# Minibinder edits against an Actinomycetes DUF402 domain-containing protein

The binder covers a mixed surface on this DUF402 domain-containing protein from Actinomycetes: strands bearing aromatic side chains, alongside loops rich in aspartate and glutamate. The starting design, a 94-residue helical minibinder, meets it mainly through its first two helices and the loop between them. All structures here are computed, and every statement about binding comes from a prediction of the interface rather than a measurement.

Target sequence: MRCYWDEDDIWFHFEVNAEGWVTRQIELQGPELTPIAAASLDEDDHRFGMTAELPVQEWEGHDPEQLTAEEFEQLWDMARRQIAARPA

Starting binder: SKEEFKVAKEINRKVNEFIREKGIPYYPPLDALNSRALLAYIEGNEKEYERYVEKALKFAKRKLTEEQYELYKEYLEKALEEFRKRVEEIRKKQ

The predicted pose of the binder on its target:
């Protein structure tokens, strides 16, 4: 699923398990949809960010759009590659 | 470092557990602003750290009641102080 929050012009994309916990999270910022986060739940590399810490059932103020698994995987692969390629 | 990142995750979890405990509404963008501040600090970017903290507080002020905001701000400031101390201790042990 994905949500837009306009405070920083960011699209959030979430992979959510059956219990409502976020397992992967992508954040794309600005008109160019620049990846700024692509974190797994067990992420150990700070460049990719963090996942949301509470299950979706506890969230406020969101209006999610659904994504296919294929759409999510394509964004995930692109975001992981772009973030990993950035100079330190 | 990976050790610093583990501390950041622990601090972020403490903040979110506080939110849950106090019945403060959970907003994923606020969580993201908090985590970005922590990560900016790990990267040595003090300007971005301060910028994200400011953005997190502004977001919280708009979305929370005055009482919820004051509780959140007080806890966040204490959590960030603990975070900075623990990161600096890790760096001194290198």
């Amino acid at each position: 699923m994905r949500c837009y929050w306009d405070e920083d012009d960011i699209w959030f994309h979430f992979e959510v398990n059956a219990e409502g916990w976020v397992t992967r999270q992508i954040e794309l910022q600005g008109p160019e949809l620049t990846p700024i986060a692509a974190a797994s739940l067990d992420e150990d590399d700070h460049r990719f960010g963090m996942t949301a810490e509470l299950p979706v059932q506890e969230w406020e103020g969101h209006d999610p759009e659904q994504l296919t698994a294929e759409e999510f995987e394509q964004l995930w692969d692109m975001a992981r590659r772009q973030i990993a390629a950035r100079p330190a | 470092s990976k050790e610093e990142f583990k501390v950041a995750k622990e601090i972020n979890r403490k903040v979110n557990e506080f939110i849950r405990e106090k019945g403060i509404p959970y907003y994923p963008p606020l969580d993201a602003l908090n985590s970005r501040a922590l990560l900016a600090y790990i990267e040595g970017n003090e300007k971005e750290y301060e910028r994200y903290v400011e953005k997190a507080l502004k977001f919280a002020k708009r979305k929370l009641t005055e009482e919820q905001y004051e509780l959140y701000k007080e806890y966040l400031e204490k959590a960030l102080e603990e975070f900075r101390k623990r990161v600096e201790e890790i760096r001194k042990k290198q």

Each mutant is made from the running best and compared with it. Edited positions always belong to the binder.

## L39I and I42L

In helix 2, L39 rests against target H46 and G49, and I42 also touches H46. Predicted target engagement improves relative to the starting design, and both edits are kept. I39 holds the same partners, while L42 makes no lasting target contact. The branched isoleucine may fit better, but neither edit can be credited alone.

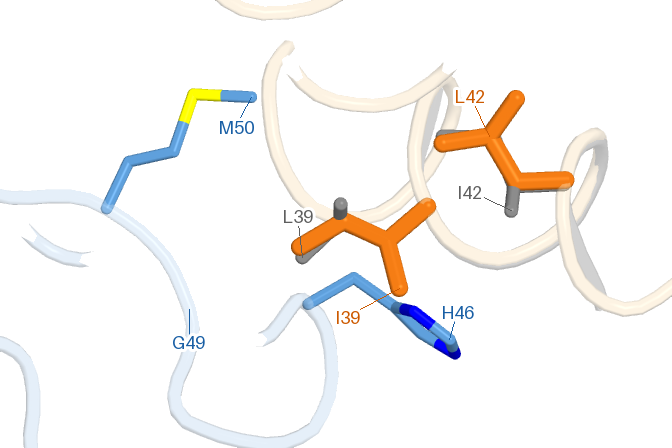
L39I and I42L near target H46, G49 and M50, with old side chains in gray, new ones in orange and target residues in blue. The close-ups each come from a single predicted structure, whose polar contacts are dashed; only those that persist from model to model count as bonds in the text.

## I39N

I39 lies against target H46 and G49. Asparagine here is predicted to make the binder bind worse, so isoleucine stays. N39 trades that packing for a hydrogen bond to the H46 backbone, which probably does not repay the lost nonpolar contact.

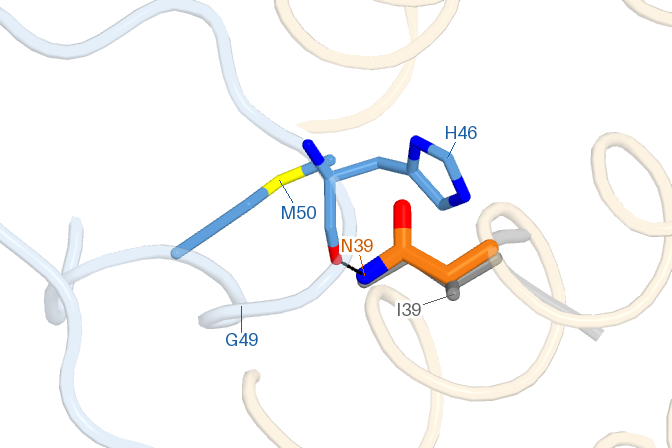
I39N beside target H46, G49 and M50.

## Y26M and R36F

Loop residue Y26 lies against target L54 and W59 and hydrogen-bonds to the backbones of E53 and E60. R36, in helix 2, forms a salt bridge with target E27. Predicted affinity declines steeply from the running best, and both edits are dropped. M26 retains the L54 contact and the E60 backbone bond but loses E53 and W59. F36 touches target I10 and E27 without offering the carboxylate a polar partner. Either change could be responsible.

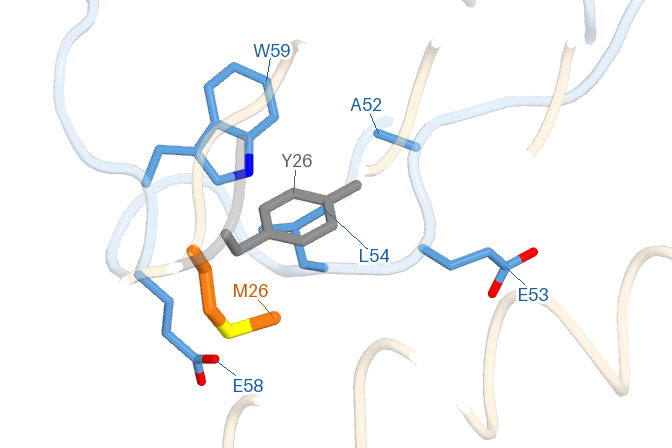
Y26M with target A52, E53, L54, E58 and W59.

## R13L

R13, in helix 1, only grazes target E53. The leucine mutant is expected to bind about the same and is not kept. L13 rests against E53 and makes a backbone hydrogen bond with it, so added contacts evidently need not improve a prediction.

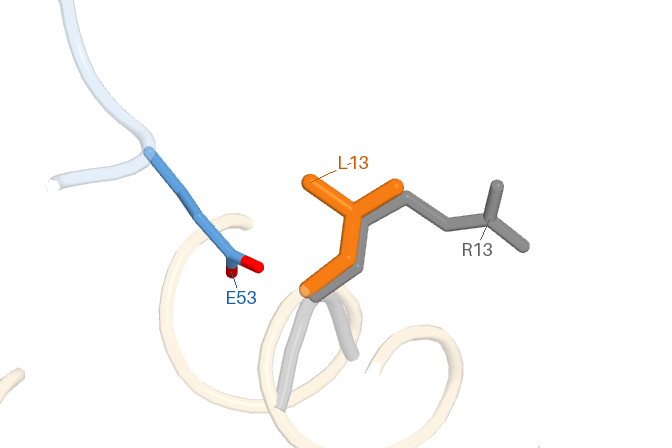
R13L beside target E53.

## P28I

P28, at the start of helix 2, sits against target W5 and W59. Modelled engagement improves relative to the running best, and the edit is carried forward. I28 keeps W59 and reaches target F12 and F14, while binder L33 and F59 pick up W5. The larger hydrophobic side chain probably fills this aromatic patch better.

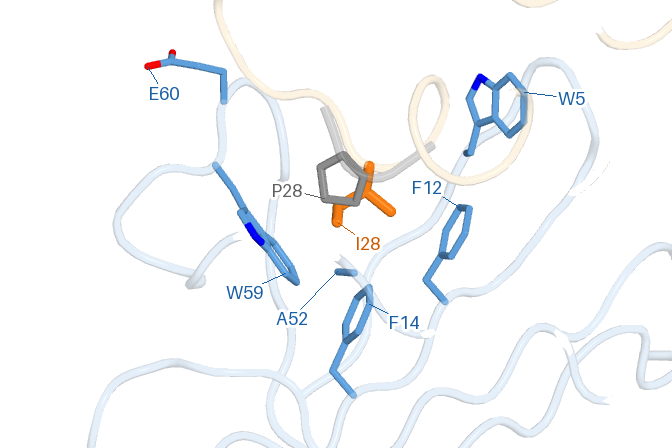
P28I among target W5, F12, F14 and W59.

## R36Y

R36 pairs its charge with target E27. Tyrosine here is predicted to make the binder bind better, and it is kept. Y36 contacts target I10, E27 and I36 and hydrogen-bonds to E27. Its likely advantage is a ring that covers nonpolar surface while the hydroxyl still serves the carboxylate.

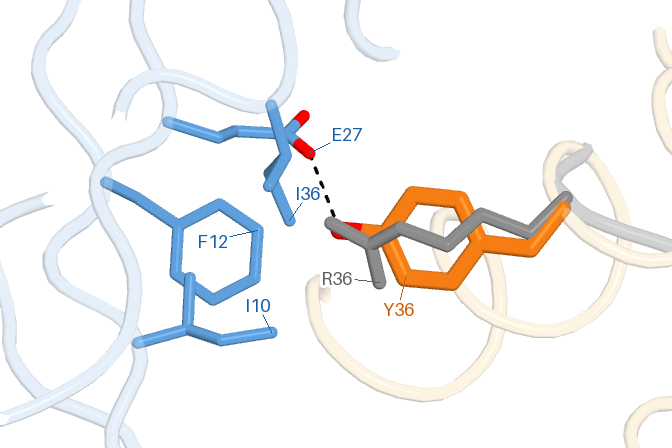
R36Y with target I10, F12, E27 and I36.

## K6D and R20H

In helix 1, K6 forms a salt bridge with target D44, while R20 touches target L54 and pairs with E58. Computed affinity shows no real departure from the running best, and neither edit is kept. D6 lets go of the target, and binder K9 also loses its bridge to D44. H20 rests against L54 and E58. These salt bridges appear dispensable, although the edits could offset each other.

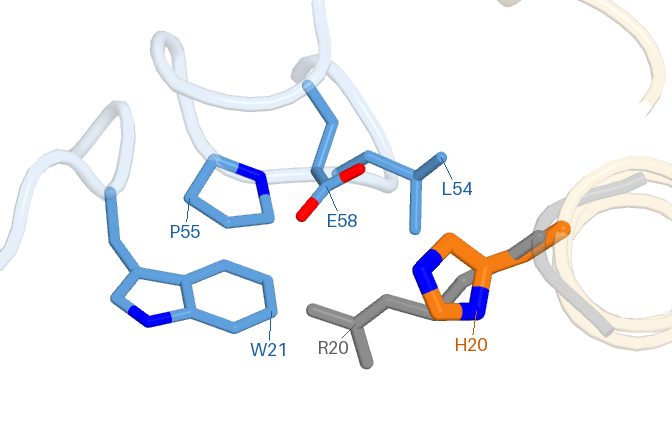
R20H near target W21, L54, P55 and E58.

## D31K

D31, in helix 2, hydrogen-bonds to the backbone of target E53. The lysine mutant is expected to bind far worse and is discarded. K31 bonds instead to the backbones of target M50 and T51 and touches A52. A long, positive side chain may be hard to accommodate against this loop, despite the target's overall acidity.

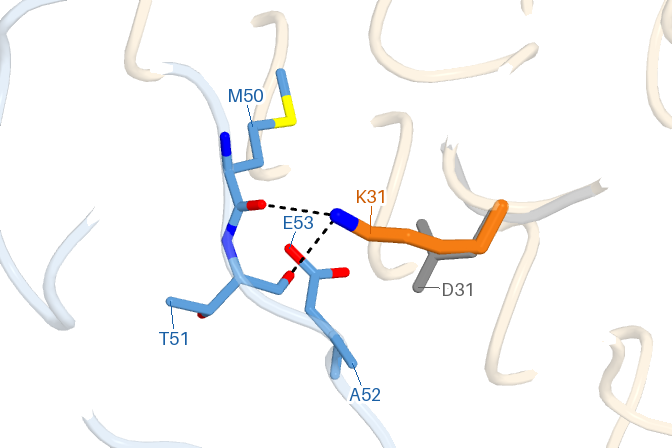
D31K beside target M50, T51, A52 and E53.

## N12K

N12, in helix 1, touches target M50. Predicted engagement is comparable to the running best, which stays unchanged. K12 keeps M50, adds target E53 and hydrogen-bonds to the T51 backbone. Binder D31 meanwhile loses its bond to E53, suggesting that losing this bond does not by itself explain D31K.

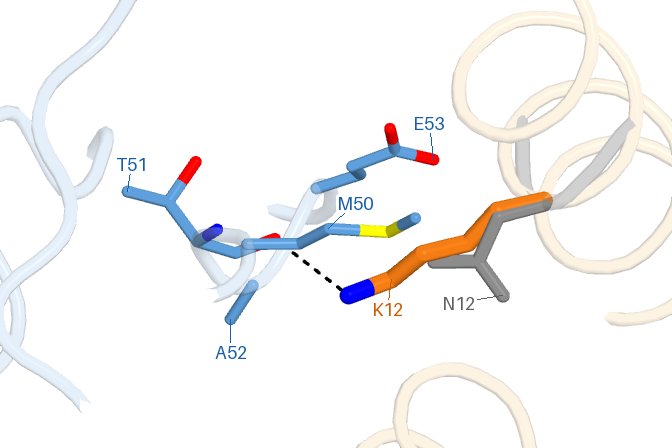
N12K with target M50, T51, A52 and E53.

## K6R and I28Y

K6 pairs with target D44, and I28 sits among target F12, F14 and W59. Together the edits are predicted to make the binder bind better, and both are kept. R6 repeats the lysine's contacts, while Y28 keeps its aromatic partners and extends to target C3 and H62. Fuller coverage of that patch is a plausible reason, but no mutant separates the two edits.

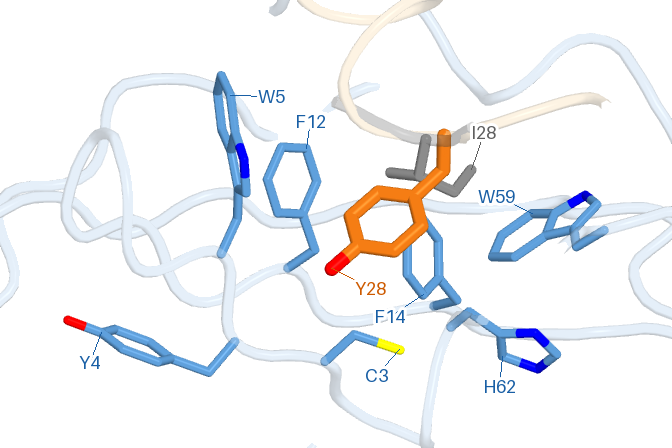
I28Y among target C3, F12, F14, W59 and H62.

## Y72F

Y72, in helix 4, has no persistent contact with the target. Modelled affinity stays level with the running best, and the edit is not kept. F72 is also off the interface, which probably explains why the hydroxyl matters little.

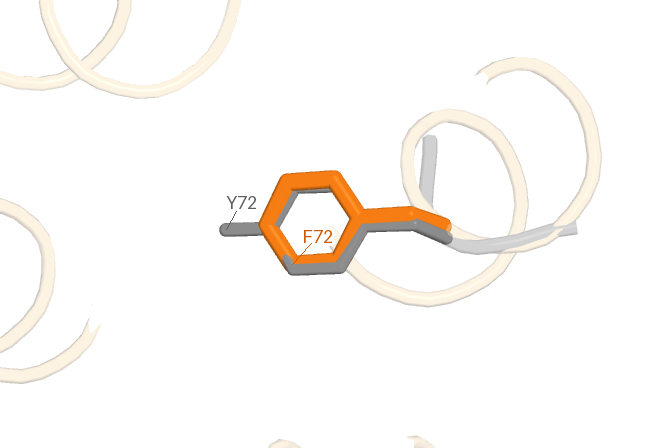
Y72F, with no target residue close enough to be drawn.

## E17Q and N34I

Neither E17 in helix 1 nor N34 in helix 2 consistently touches the target. This mutant is expected to bind about the same and is set aside. Q17 just brushes target L54 and I34 finds no partner, so the interface seems scarcely altered.

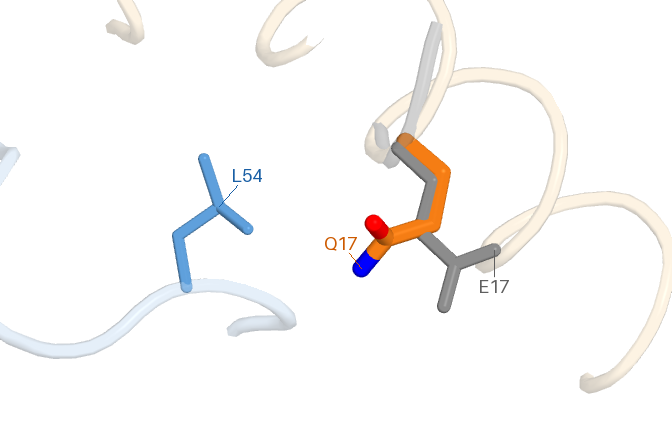
E17Q near target L54.

## R20V and L33W

R20 contacts target L54 and E58, while L33, in helix 2, lies against target W5. Predicted engagement is sharply reduced relative to the running best, and both edits are dropped. V20 keeps only L54. W33 touches target W5 and E7 and hydrogen-bonds to D8, while binder Y36 loses target I10. The cause could be the missing E58 contact, crowding by tryptophan, or both.

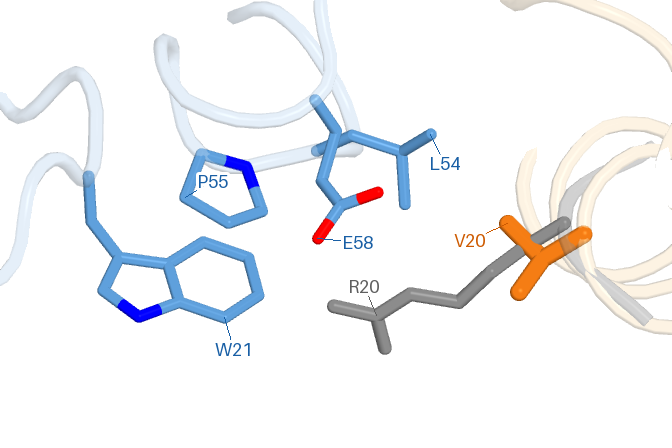
R20V near target W21, L54, P55 and E58.

## Y27L

Loop residue Y27 leans on target E60. With leucine, the binder is predicted to bind much as before, and tyrosine stays. L27 hardly reaches E60, which suggests that this side-chain contact contributes little.

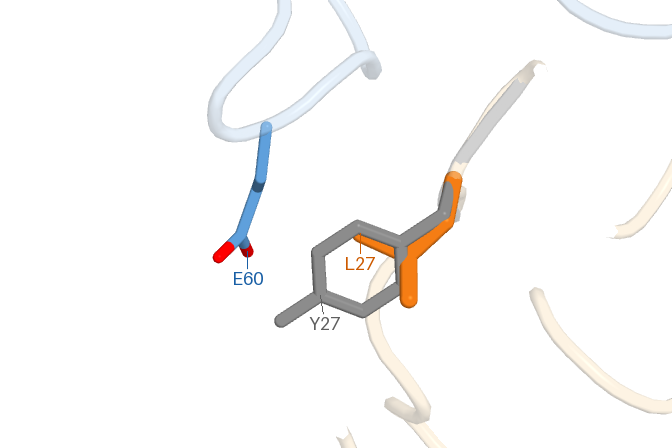
Y27L beside target E60.

## Y36N and I39N

Y36 touches target I10 and hydrogen-bonds to E27, while I39 covers target H46 and G49. Computed affinity falls far below the running best, and neither edit is kept. N36 only skims E27, and N39 only skims target H46, G49 and M50. The small polar side chains probably leave this face of helix 2 poorly packed, consistent with I39N alone.

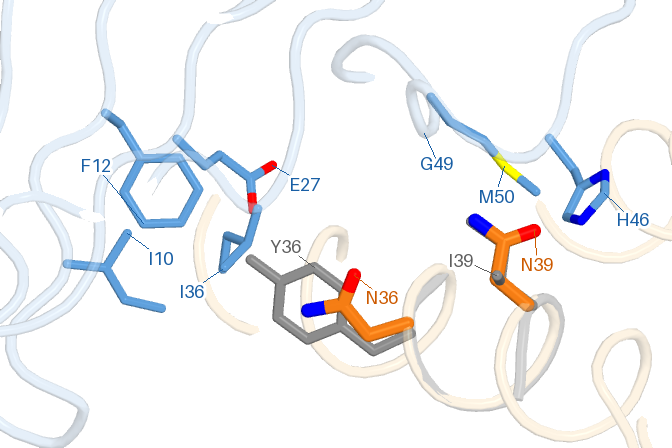
Y36N and I39N with target I10, E27, H46, G49 and M50.

## L64F

L64 sits in a binder loop with no lasting target contact. The phenylalanine mutant is expected to bind about the same and is not kept. F64 gains no target partner, the likely reason for the unchanged prediction.

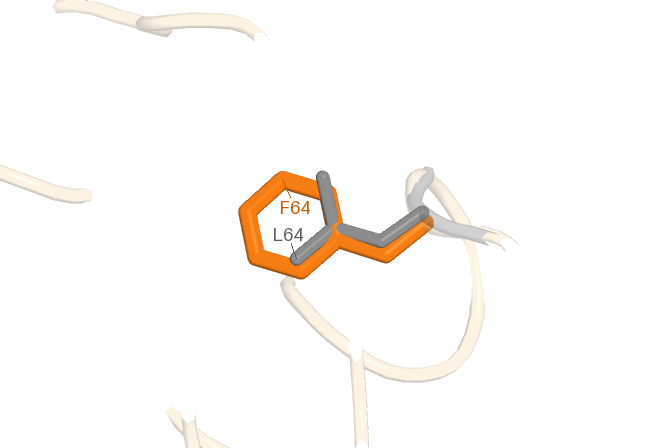
L64F, with no target residue near enough to be shown.

## The final design

The overall best carries K6R, P28Y (by way of isoleucine), R36Y, L39I and I42L. It is predicted to bind far better than the start, and its interface is modelled with confidence.

Final binder: SKEEFRVAKEINRKVNEFIREKGIPYYYPLDALNSYALIAYLEGNEKEYERYVEKALKFAKRKLTEEQYELYKEYLEKALEEFRKRVEEIRKKQ

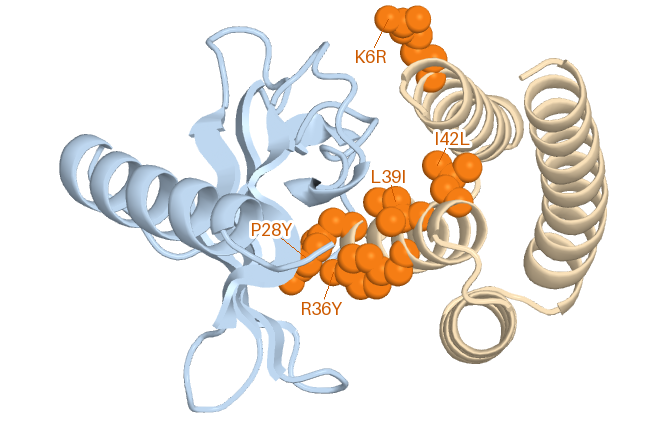
The whole final complex, with the target in pale blue, the binder in pale orange and side chains that differ from the start as orange spheres.

## What this target wants from a binder

The predictions favor close packing along binder helix 2. Position 28 suits a large hydrophobic or aromatic side chain against target F12, F14 and W59. Position 36 suits tyrosine, which covers target I10 while hydrogen-bonding to E27. Position 39 suits an aliphatic residue against target H46 and G49.

They also favor aspartate over lysine at binder position 31. On the weaker evidence of paired edits, they favor keeping Y26 against target L54 and W59, leucine at 33, and a residue at 20 that reaches target E58.

The changes to avoid are asparagine at 39, alone or with asparagine at 36, lysine at 31, and the pairs Y26M with R36F and R20V with L33W. Extra contacts from binder positions 12 and 13 bring no clear predicted gain, and neither do the edits tried solely outside the interface.